Mutating a nanobody against a tyrosine-tRNA ligase

This site on a TACK group tyrosine-tRNA ligase posed a mixed chemical problem: proline and phenylalanine rings lay beside exposed backbone and charged side chains, many of them basic. All structures and binding outcomes here were computer predictions, not measurements.

Target sequence: MIEAKMSKSRPGGAIFIHDSPETIIRKVRGAFCPPREVELNPVMELAKYVVFRDRREPLVVVNRKTGEKLVFNSYSELEDAYVRGRVHPLDLKLTIAEELIRVLEPARRYFLEGAGRRYLEEMREIRITR

Starting nanobody: QVQLQESGGGLVQPGGSLRLSCIASGRTSDINNMGWFRQVPGKERTFVSGINFIDDETYYVNSVKGRFTISRDRAKNTVYLQMNSLKPEDTAVYYCAAQSLYSYDWYWGQGTQVTVSS

Numbering ran sequentially along each chain, not by an antibody scheme. All mutations were in the binder, each made on the running best and compared with it.

Trial 1 made N32I in CDR1, where the asparagine hydrogen-bonded to the backbone of target R29 and G30. The predicted interaction benefited, and N32I was carried forward. The isoleucine rested against target G30, suggesting that nonpolar cover there was worth more than the lost bonds.

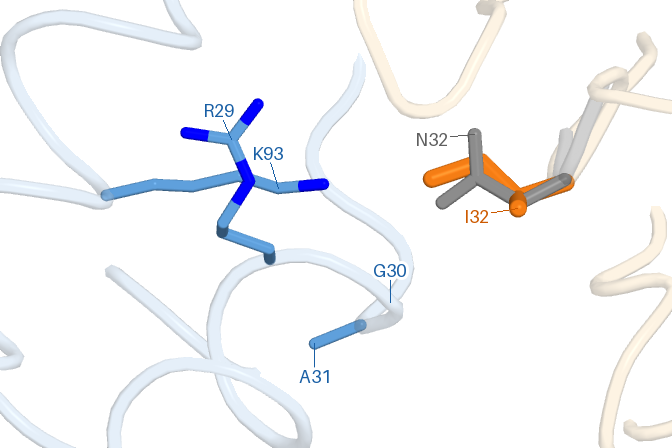
N32I near target R29 and G30, with the old side chain gray, the new one orange and target residues blue. Dashes in these pictures mark polar contacts in a single prediction; the text follows the consensus of the predictions, so the two can differ.

Trial 2 made G50H+D55H in CDR2, at residues that grazed target F32 and R10, respectively. The complex was predicted to form far less readily. No reliable pose emerged, so contacts could not explain the loss.

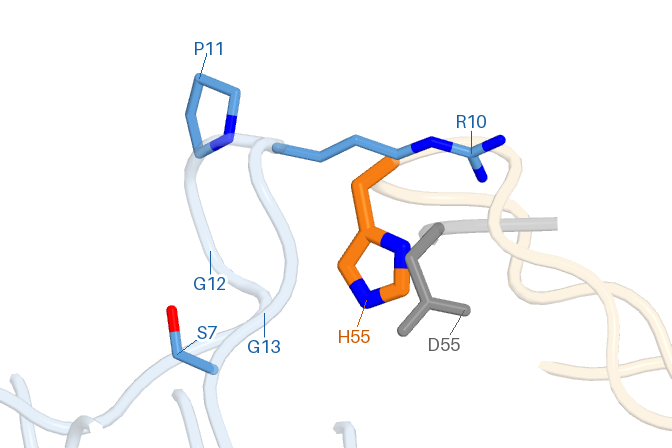
D55H near target R10, G12 and G13.

Trial 3 made I51V+L101G. Binder I51 brushed target F32, while L101 in CDR3 lay against target R29 and bonded to it through its own backbone. The predicted outcome was a large loss of affinity. G101 held no lasting contact, and V51 stayed marginal. Glycine may have both uncovered the arginine and loosened the loop.

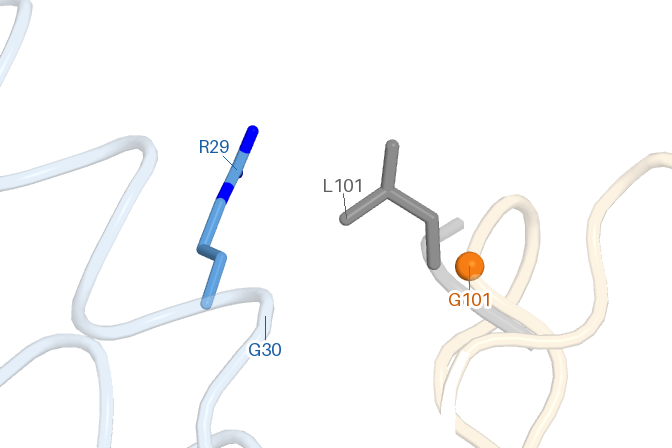
L101G near target R29 and G30.

Trial 4 made N52Y+L101Y, replacing a hydrogen-bond partner of the target G30 backbone and the leucine on target R29. The pair rendered the modelled binder far less sticky. Its placement was uncertain, possibly because the rings were too bulky.

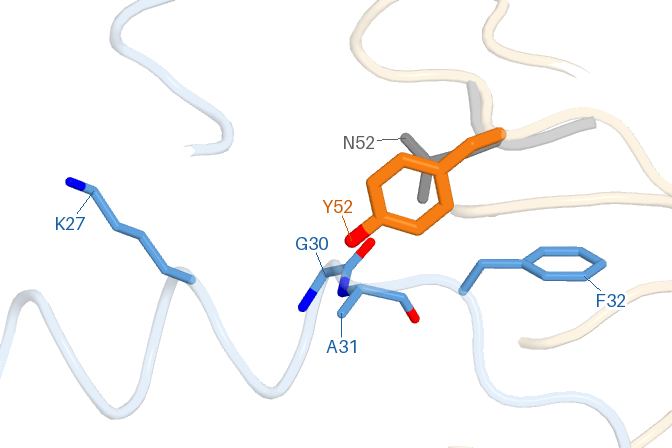
N52Y laid onto the earlier design's pose, near target G30 and F32.

Trial 5 made Y59M+Y104F. Binder Y59 covered target F32, L40 and P42. Binder Y104 hydrogen-bonded to target N63 and D91 amid R64, K65, H88 and L90. The computed interaction lost much strength against the running best, and no dependable pose remained. Losing either the ring at 59 or the hydroxyl at 104 could have contributed.

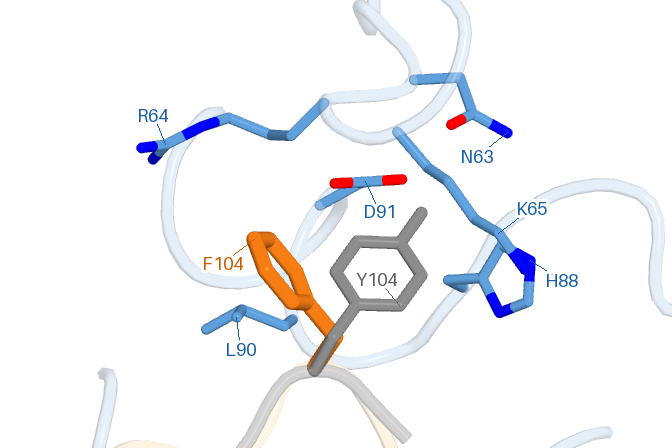
Y104F near target N63, H88 and D91.

Trial 6 made I51L+W106F. Binder I51 skimmed target F32, and W106 sat on target P34 and P35. Predicted affinity was greatly reduced. F106 reached only P35, and binder D105 lost its hydrogen bond to target H88. The smaller ring probably covered the prolines less well, though it was not tested alone.

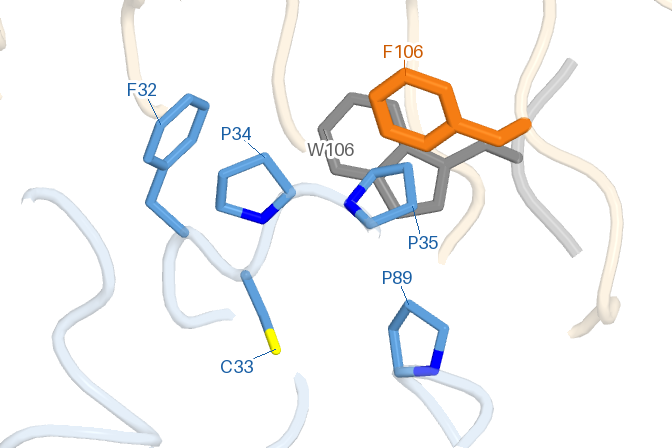
W106F near target P34 and P35.

Trial 7 made N33F+S103G. Binder N33 hydrogen-bonded to the target A31 backbone and leaned on F32, while S103 grazed target L90. The predicted interaction suffered badly. F33 still met target F32 but lacked the hydrogen bond, a plausible cost alongside added flexibility from glycine.

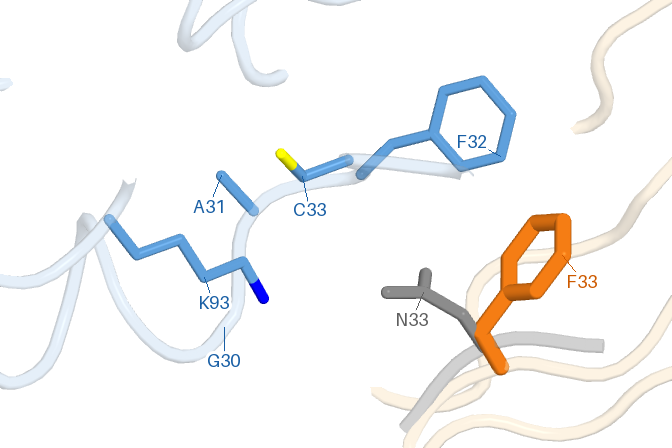
N33F near target A31 and F32.

Trial 8 made N33L+E57M, changing the same asparagine and a glutamate at the fringe of target K8. The modelled complex formed far less readily. The binder could not be placed reliably, but leucine's inability to replace the side-chain hydrogen bond may have mattered.

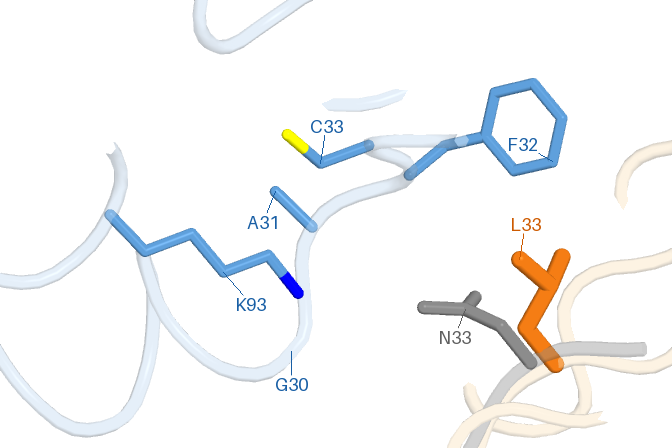
N33L near target A31 and F32.

Trial 9 made N33D alone, again at the contact with target A31 and F32. The prediction was a loss of affinity. D33 kept the packing but not the backbone bond. Aspartate resembles asparagine in shape but lacks its NH2, so this position apparently needed a hydrogen-bond donor.

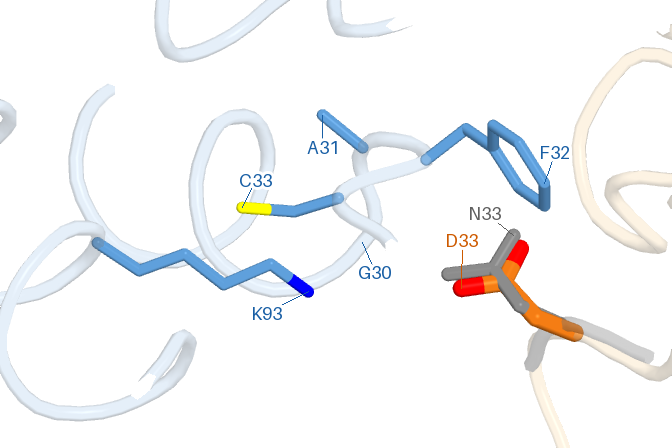
N33D near target A31, F32 and K93.

Trial 10 made Q99T+S103I. Binder Q99 hydrogen-bonded to target K93, and S103 lightly touched target L90. The binder came out less sticky in the model. T99, probably too short, made no stable contact, I103 stayed peripheral, and binder N33 lost its bond to target A31.

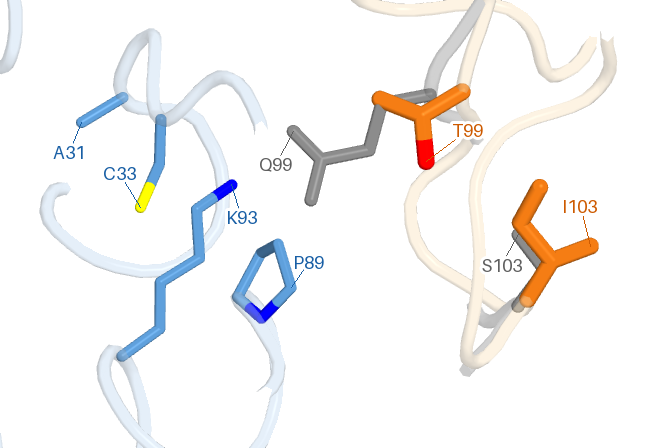
Q99T+S103I near target P89 and K93.

Trial 11 made E57R+D105S. Binder E57 skirted target K8, while D105 formed a salt bridge with target K65 and a hydrogen bond with H88. The predicted interaction gained strength over the running best, and both mutations were kept. R57 only brushed target K5 and S9, as S105 did target H88. However, binder W106 gained packing and a hydrogen bond at the target C33 backbone, and binder W108 settled on target P35. A better-seated CDR3 may have outweighed the salt bridge, though neither mutation could be credited alone.

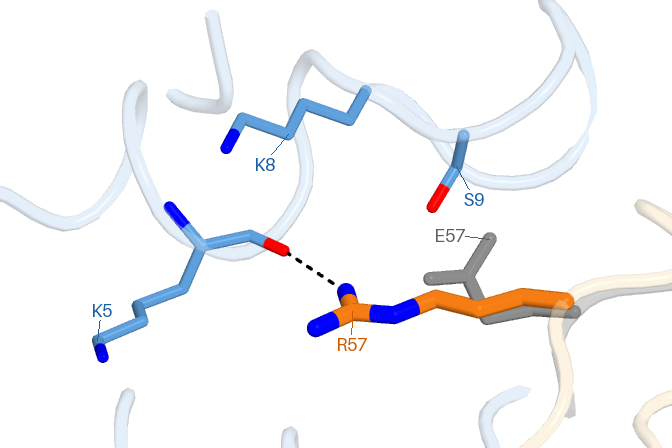
E57R near target K5, K8 and S9.

Trial 12 made Q99E+Y104Q, changing the hydrogen-bond partners of target K93 and of target N63 and D91. Predicted affinity improved, and both were carried forward. E99 formed a salt bridge with K93. Q104 kept the bonds to N63 and D91 and added a backbone-to-backbone bond with target L90, while binder S105 bonded to target H88. Charge pairing, a slimmer polar side chain, or both may have helped.

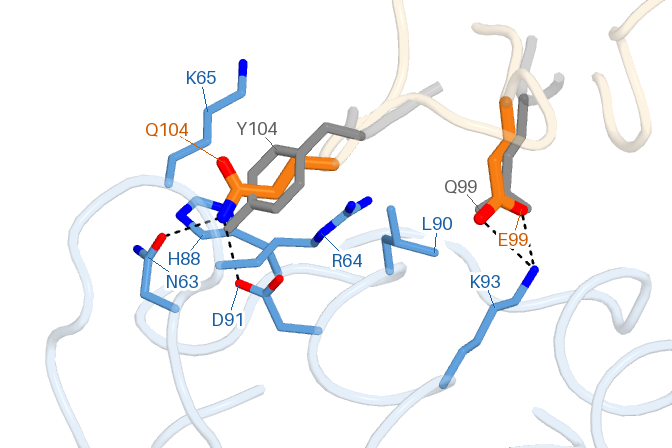
Q99E+Y104Q near target N63, L90, D91 and K93.

Trial 13 made W106E. The tryptophan spanned target F32, C33, P34, P35 and P89 and hydrogen-bonded to the C33 backbone. The computed interaction suffered severely, leaving no trustworthy pose. A carboxylate was presumably a poor substitute for an indole on this nonpolar patch.

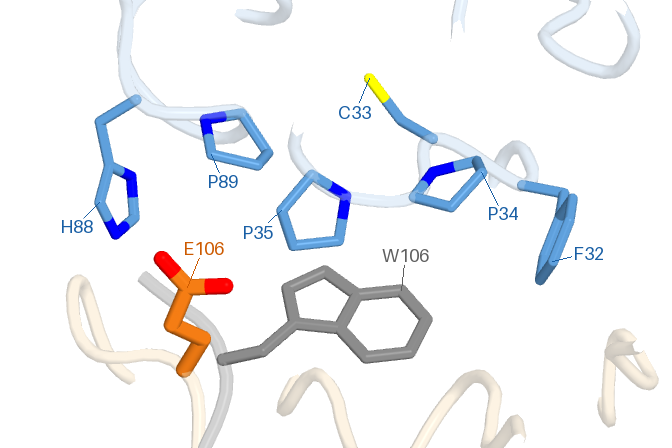
W106E near target C33, P34, P35 and P89.

Trial 14 made S103N+S105T. Binder S103 grazed target L90, and S105 hydrogen-bonded to target H88. The complex was expected to form less readily. N103 had no persistent contact, T105 lost the hydrogen bond, and binder L101 and Q104 lost theirs to target R29 and N63. The extra bulk may have shifted CDR3.

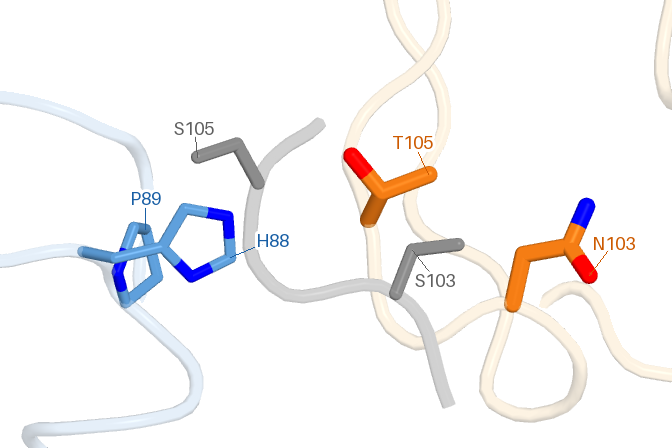
S103N+S105T near target H88 and P89.

Trial 15 made N52S+D55N. Binder N52 bonded to the target G30 backbone, and D55 just reached target G13. The prediction was essentially no change in affinity, and the running best stayed. Neither new residue held a contact, so the bond seemed dispensable, perhaps offset by binder Y59 gaining contact with target L40.

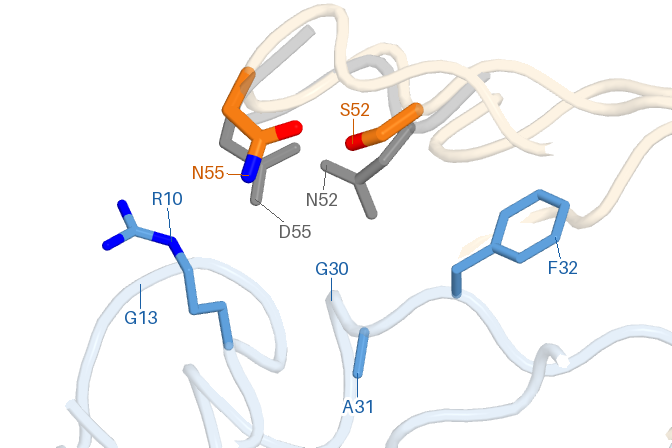
N52S+D55N near target G13 and G30.

Trial 16 made L101T, replacing the leucine that lay along target R29. This left the modelled binder less sticky. T101 hardly reached the arginine, and binder Q104 lost contacts with target N63, K65 and H88. The longer nonpolar side chain probably helped position the loop.

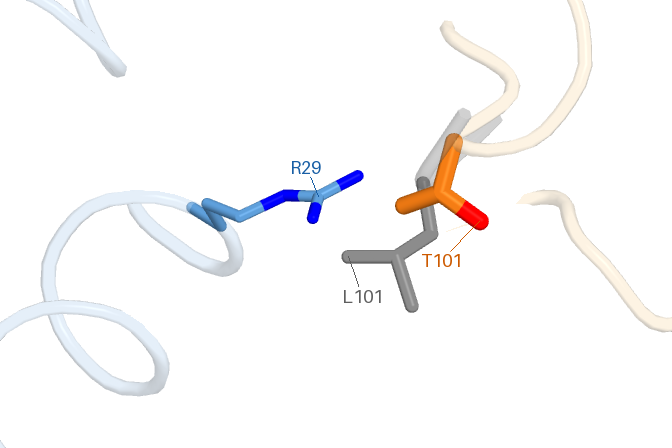
L101T near target R29.

Trial 17 made D55P+Y102T. Binder D55 had only glancing contact with target G13, as did Y102 with target R29, R64 and L90. The predicted interaction weakened greatly against the running best. P55 pressed on target G12 and G13, but T102 held no contact, and binder N33 and Q104 lost their bonds to the backbone of target A31 and L90. Either mutation may have reshaped its loop.

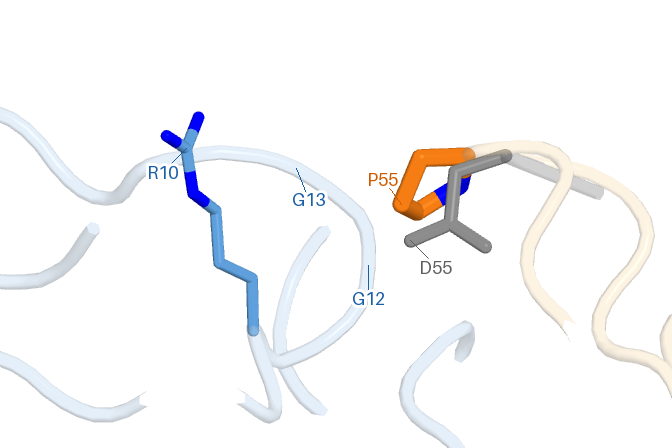
D55P near target R10, G12 and G13.

The overall best was the trial 12 design, N32I+E57R+Q99E+Y104Q+D105S, predicted to bind far better than the start, with a confidently modelled interface.

Final sequence: QVQLQESGGGLVQPGGSLRLSCIASGRTSDIINMGWFRQVPGKERTFVSGINFIDDRTYYVNSVKGRFTISRDRAKNTVYLQMNSLKPEDTAVYYCAAESLYSQSWYWGQGTQVTVSS

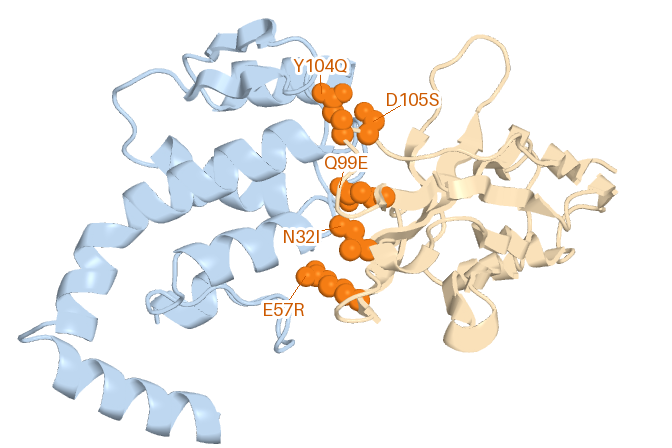
The final complex, with the target pale blue, the binder pale orange and side chains that differ from the start as orange spheres.

The predictions favored aromatic cover over the target stretch from F32 to P35. Binder W106 was central, supported by Y59 and the untested framework residues F37, F47 and W108. Single mutations also argued for a hydrogen-bonding amide at binder 33, facing the target A31 backbone, and aliphatic side chains at binder 32 and 101, against target G30 and R29. Paired mutations, less decisively, favored glutamate at binder 99 opposite target K93, glutamine at 104 for target N63 and D91, and a small serine at 105 beside target H88, which arrived together with arginine at 57.

The predictions disfavored an acid at binder 106, removing the donor at 33 and shortening 101. Pairs that shrank the ring at 106 or put new rings, including proline, into CDR2 also fared poorly. Not every polar contact needed saving: the original bonds at binder 32 and 52 and the salt bridge at 105 could be given up without a net predicted loss.